Client: How does a nanobody grip a site where greasy helix side chains lie beside a strand's polar backbone? My target is a PqqD family protein from Thermococcus.

The target sequence: MEESLLFSPFYKPKIKPLHIISYSDYALCYDYSTGRIFTVNKMGELVLKYSNGSLTIKEIANYVKKDIDEEIDIEIITKDILEFIKHLSKLGLLQNDKEACE

The starting nanobody: QVQLQESGGGLVQAGGSLRLSCAASGSTSSINSMGWYRQAPGKQRELVAVIKGFIIKYADSVKGRFTISRDNAKNTVYLQMDSLRPEDTAVYYCNATDPGRDRKSYWGQGTQVTVSS

Here is the predicted structure of the unmutated complex.
Amino acid sequence: MEESLLFSPFYKPKIKPLHIISYSDYALCYDYSTGRIFTVNKMGELVLKYSNGSLTIKEIANYVKKDIDEEIDIEIITKDILEFIKHLSKLGLLQNDKEACE
Amino acid sequence: QVQLQESGGGLVQAGGSLRLSCAASGSTSSINSMGWYRQAPGKQRELVAVIKGFIIKYADSVKGRFTISRDNAKNTVYLQMDSLRPEDTAVYYCNATDPGRDRKSYWGQGTQVTVSS
């Protein structure tokens, strides 16, 4: 697990395909490759949606902030997203957590 | 050592809303989950909601009505309670868990929520 890779300002996380069932307050996520099921809040669901390999963590944070009808500190959201991406990496849910940068 | 300070409880009519808050202070750097439990008179304490980062779990009885959120920078957890029912009447306790050496679990003092019909 390469934490330094995930801290790069150029890293663009790409989540592997999940089956996601959305509810009003949360989403269930099913990982077909492991059979694991986990639940995320609406912010986690948005982060998963934007983790498509085309956006940096900072860019994801900006999109999440726009989608939320609340005043939230962008620095706090960015830190929370980074920790979530690290968790997803530990679960084997990132396609590109071994790349050097870019 | 972690201290949990709860607020936001009270009396509300059925169908109404309340928002609970719980701020953690002290040695909080290793806390990895926070959540809410409740205990009605004569019943066992039960899980209401727990959050670790963006990952959450709710009791079946509150799904769709209650929303847990956490501000990691403030080490504060919130419980938005909508569409309240008399069955939600209980003392609500904040909980935080440290998976470190001692696997400590910390509890707040509890805040009363009373839902009148």

Consultant: It has to cover the hydrophobic surface while satisfying backbone hydrogen bonds. All structures and outcomes here come from computation, not measurement. Numbering is sequential along each chain, with no antibody scheme.

In the starting binder's CDR2, F54 lies among the target's helices, I55 rests on target F84 and H87, and I56 pairs with the target strand at T39. Each variant adds one edit to the incumbent, the best design so far.

Client: What happens to binding if we go with I55→F?

Consultant: It is predicted to improve greatly. Isoleucine reaches only target F84 and H87, whereas phenylalanine also meets F38, V40, L88 and L91. The ring probably fills a hydrophobic pocket between strand and helix. This variant becomes the incumbent.

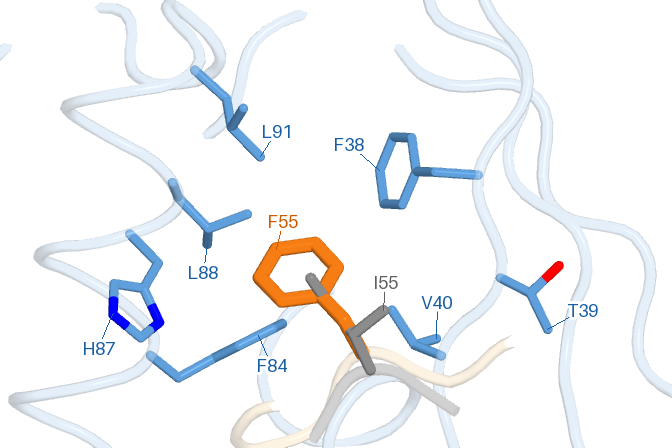
Binder I55→F by target F38, F84 and H87, with the old side chain gray, the new one orange and target residues blue. The close-ups each come from a single predicted structure, whose polar contacts are dashed; only those that persist from model to model count as bonds in the text.

Client: Which direction does affinity move with F54→Q?

Consultant: Downward, in the prediction. Glutamine keeps the backbone hydrogen bond to target N41 and adds another bond to it, but loses the ring's contacts with V47, D80 and I81. The polar gain apparently cannot repay the lost packing, so F54 stays.

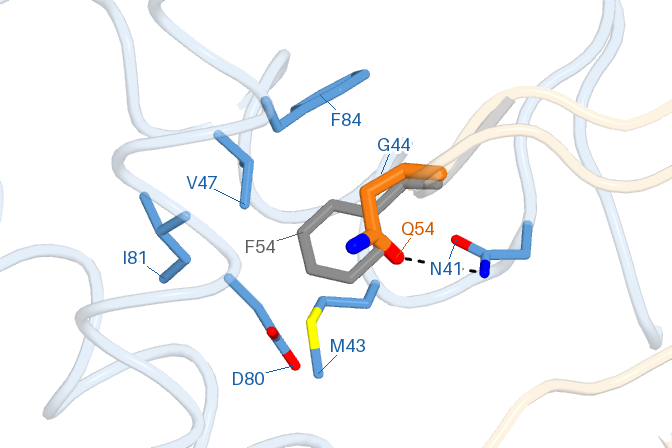
Binder F54→Q by target N41, V47 and I81.

Client: What happens to affinity when F54→I is introduced?

Consultant: Predicted affinity falls sharply. Phenylalanine spans target M43, G44, V47, I81 and F84, while the isoleucine variant has no reliable placement. Hydrophobicity alone seems insufficient here.

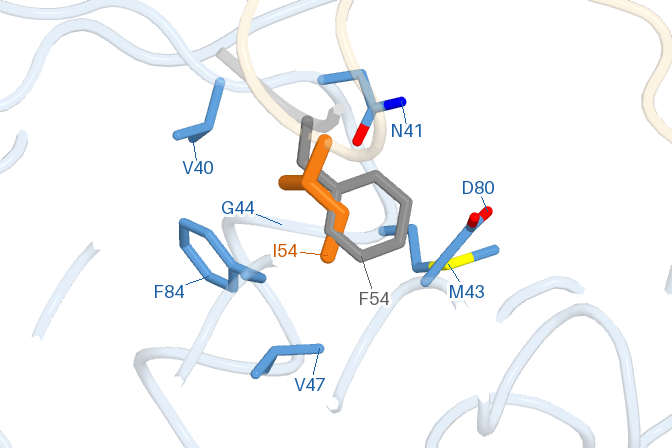
Binder F54→I by target M43, G44 and F84.

Client: Does F55→Q favour or disfavour binding?

Consultant: It strongly disfavours predicted binding. No trustworthy pose emerges, so the new contacts are unknown. An amide is presumably a poor substitute for a ring among target F38, L88 and L91.

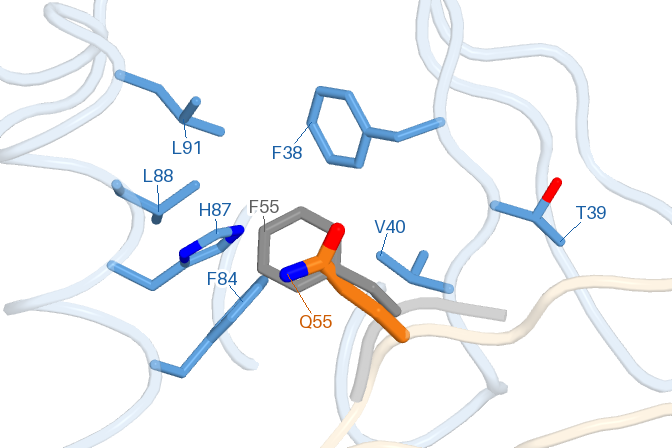
Binder F55→Q by target F38, L88 and L91.

Client: Does F54→D render the binder less effective?

Consultant: Yes, it is expected to be far less effective, and its position on the target becomes uncertain. Aspartate would put a negative charge in a largely nonpolar recess near target D80, a likely penalty on top of losing the ring.

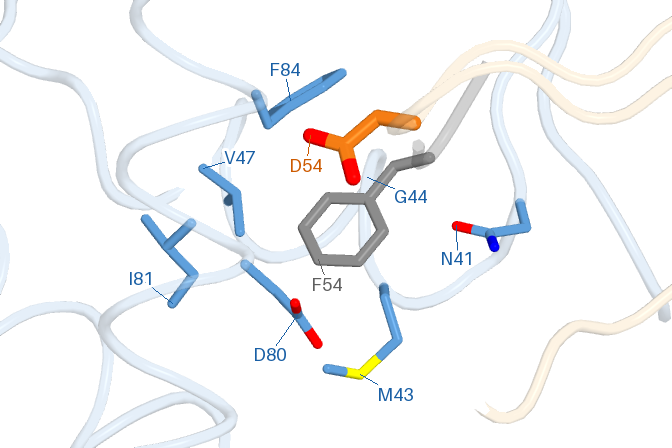
Binder F54→D, laid onto the earlier design's pose, by target M43, D80 and F84.

Client: What happens to binding with I56→S?

Consultant: Modelled binding gets much weaker. Isoleucine lies against target Y26, T39, V40 and N41; with serine, no dependable complex appears. Serine could in principle make the same backbone bond to T39, which suggests that side-chain packing matters too.

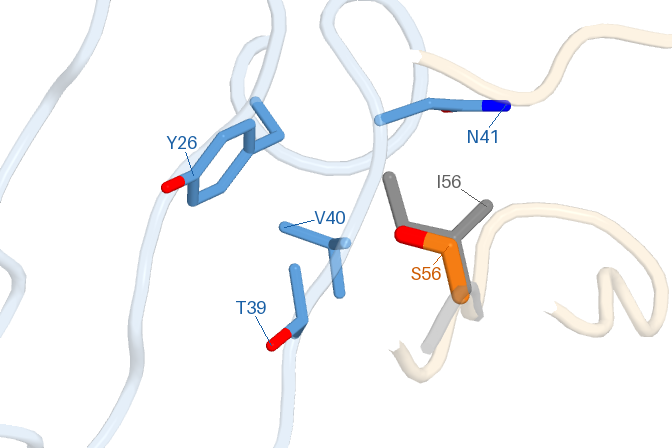
Binder I56→S by target Y26, T39 and V40.

Client: Which way does affinity move with F54→H?

Consultant: Downward, as computed. Histidine hydrogen-bonds to target N41 and D80 but gives up V47 and I81, and binder N72 loses its own bond to D80. Again, polar contacts seem a poor trade for hydrophobic ones.

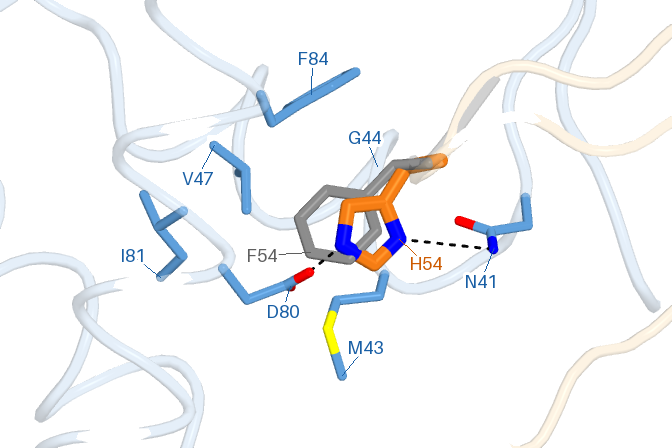
Binder F54→H by target N41, V47 and D80.

Client: What happens to affinity when Y58→L goes into CDR2?

Consultant: Predicted affinity rises. Tyrosine only grazes target Y26, and leucine has no consistent target partner in this variant, so the contacts do not explain the gain. The incumbent now carries F55 and L58.

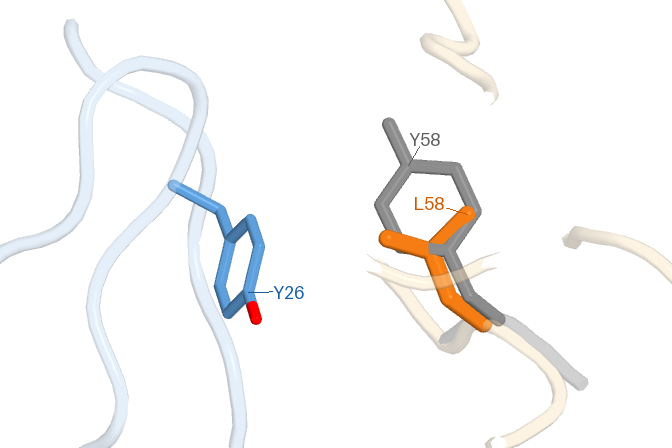
Binder Y58→L by target Y26.

Client: Does F55→L work for or against binding?

Consultant: Heavily against, the prediction says. Leucine retains target F38, F84 and H87 but misses V40, L88 and L91. Though nonpolar, it appears too small to fill the pocket. F55 stays.

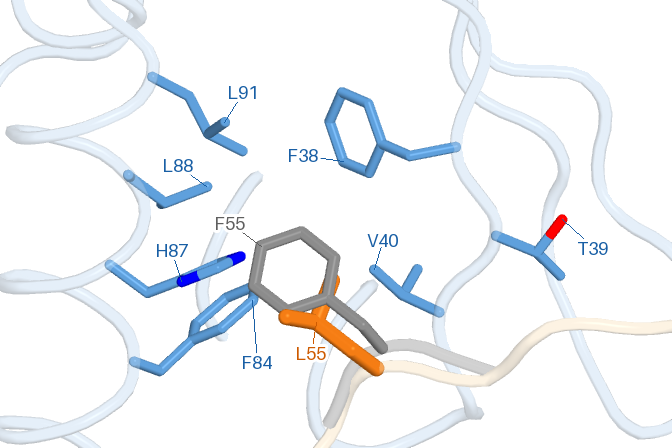
Binder F55→L by target V40, L88 and L91.

Client: Does I56→E make the binder less effective?

Consultant: Yes, much less effective in the prediction, with no settled binding arrangement. A flexible, charged side chain probably cannot replace isoleucine's compact packing against target Y26, T39 and V40.

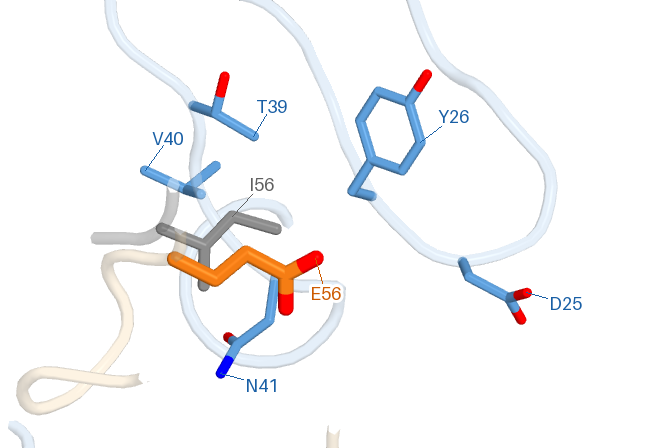
Binder I56→E by target D25, Y26 and T39.

Client: What happens if we go with G53→T in CDR2?

Consultant: Computed binding gets far weaker. Glycine just brushes target N41, and the threonine variant cannot be placed with confidence. Its side chain branches next to the backbone and may crowd the loop, though no contacts confirm that.

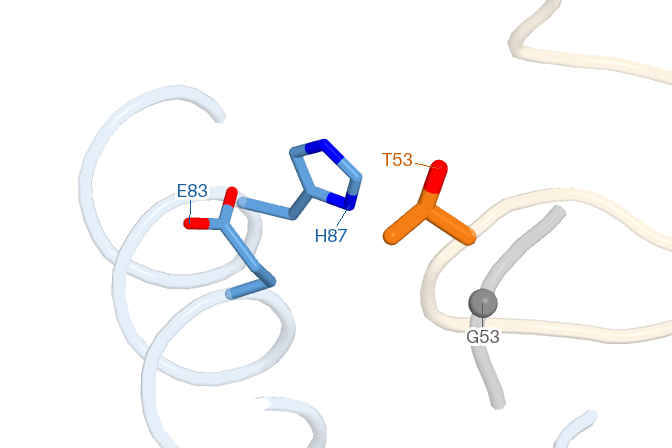
Binder G53→T, laid onto the earlier design's pose, by target E83 and H87.

Client: Where does affinity go with F55→T?

Consultant: Steeply downward, as modelled. The ring's broad packing gives way to glancing contact with target T39, V40, F84 and H87, probably leaving the pocket mostly empty. The binder's framework T67 also loses its hydrogen bond to target D25.

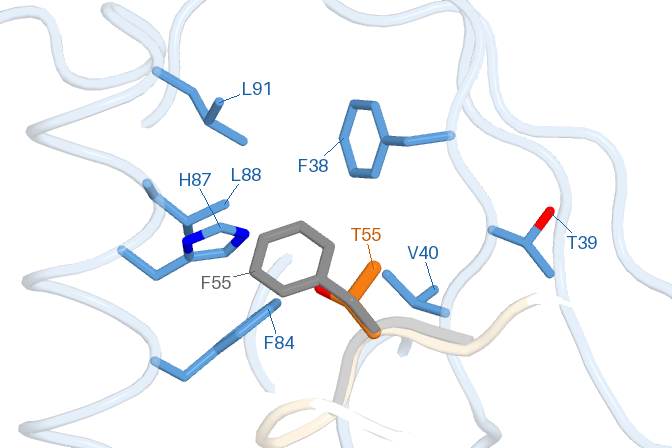
Binder F55→T by target V40, F84 and H87.

Client: What happens to affinity when F54→V is introduced?

Consultant: Expected affinity falls a long way. Valine keeps the backbone bond to target N41 and still meets M43, G44 and F84, but not V47, D80 or I81. Binder K52 also parts from target H87, and binder F55 from target L91, suggesting that the ring at 54 helps seat its neighbours.

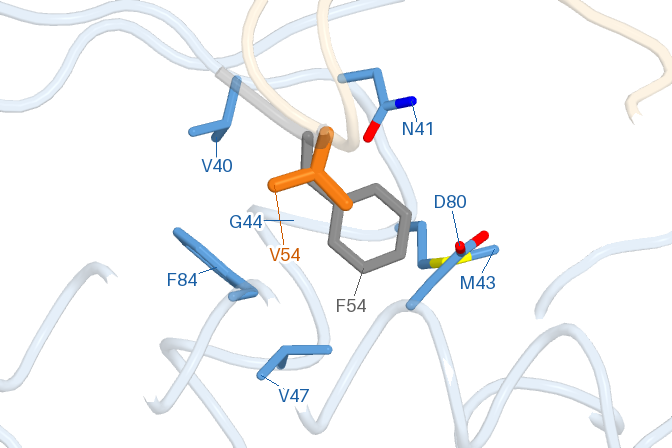
Binder F54→V by target M43, V47 and F84.

Client: Comment on whether F55→W favours or disfavours binding.

Consultant: It disfavours predicted binding. Tryptophan meets the same target residues as phenylalanine and adds a hydrogen bond to H87, so the contacts offer no explanation. The larger ring may fit less comfortably.

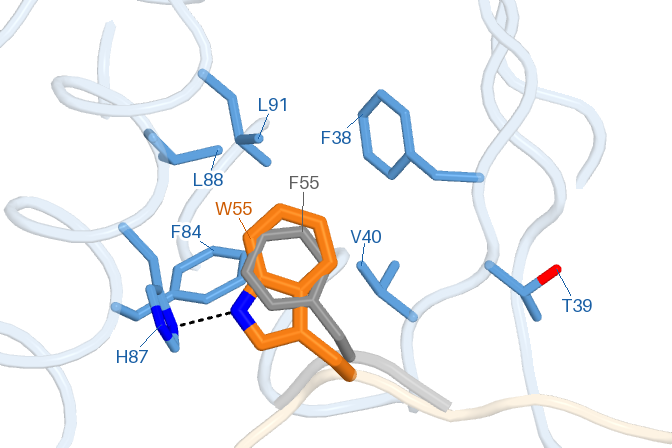
Binder F55→W by target F38, H87 and L91.

Client: Does I56→M leave the binder less effective?

Consultant: Yes, far less effective, as computed. Methionine preserves the backbone bond to target T39 and the packing with Y26, T39 and V40, and also touches N41. That does not account for the drop; perhaps isoleucine's rigid, branched shape supports the strand pairing better.

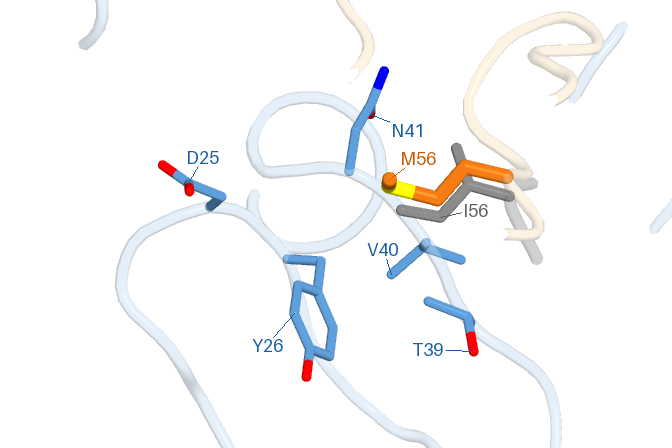
Binder I56→M by target Y26, T39 and N41.

Client: What happens to binding with G53→S?

Consultant: It is predicted to improve. Where glycine only skims target N41, serine hydrogen-bonds to the backbone of target F84. It plausibly supplies a useful hydroxyl without the bulk of threonine's extra methyl. S53 joins the incumbent.

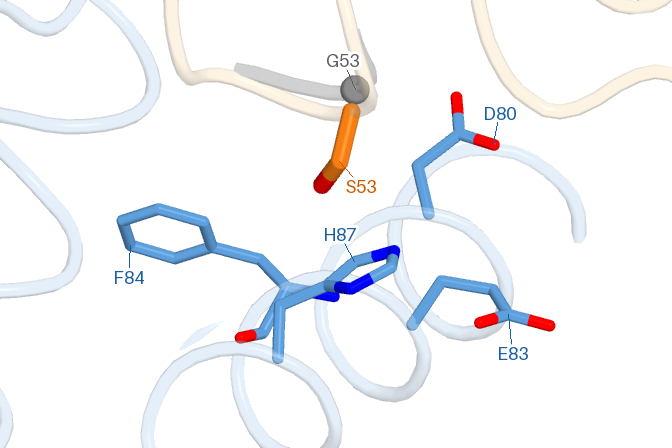
Binder G53→S by target E83, F84 and H87.

Client: Which design comes out best overall?

Consultant: The one combining G53→S, I55→F and Y58→L. It is predicted to bind far better than the start, with a confidently modelled interface.

Its sequence: QVQLQESGGGLVQAGGSLRLSCAASGSTSSINSMGWYRQAPGKQRELVAVIKSFFIKLADSVKGRFTISRDNAKNTVYLQMDSLRPEDTAVYYCNATDPGRDRKSYWGQGTQVTVSS

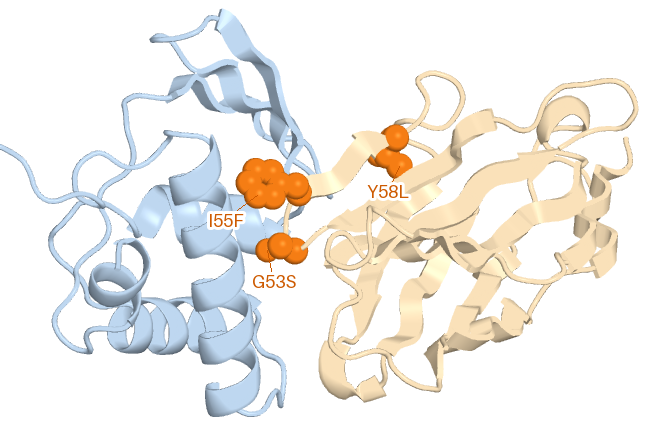
The whole final complex, with the target pale blue, the binder pale orange and side chains that differ from the start as orange spheres.

Client: So what does this target want from a binder?

Consultant: The predictions favour a hydrophobic CDR2 core. Phenylalanine at 54 lies among the target's helices, phenylalanine at 55 bridges strand and helix, and isoleucine at 56 packs along the strand. Backbone hydrogen bonds join binder 54 to target N41 and binder 56 to target T39.

Around that core, they favour a small hydroxyl side chain at 53 and leucine at 58, which does rest against target Y26 in the final design. The binder's framework T67 and N72 bond to target D25 and D80 respectively, though no variant edits them.

The predictions argue against smaller or polar replacements for either phenylalanine, tryptophan at 55, threonine at 53, and serine, glutamate or methionine at 56. At the two aromatic positions, a close nonpolar fit appears to be worth more than an added hydrogen bond.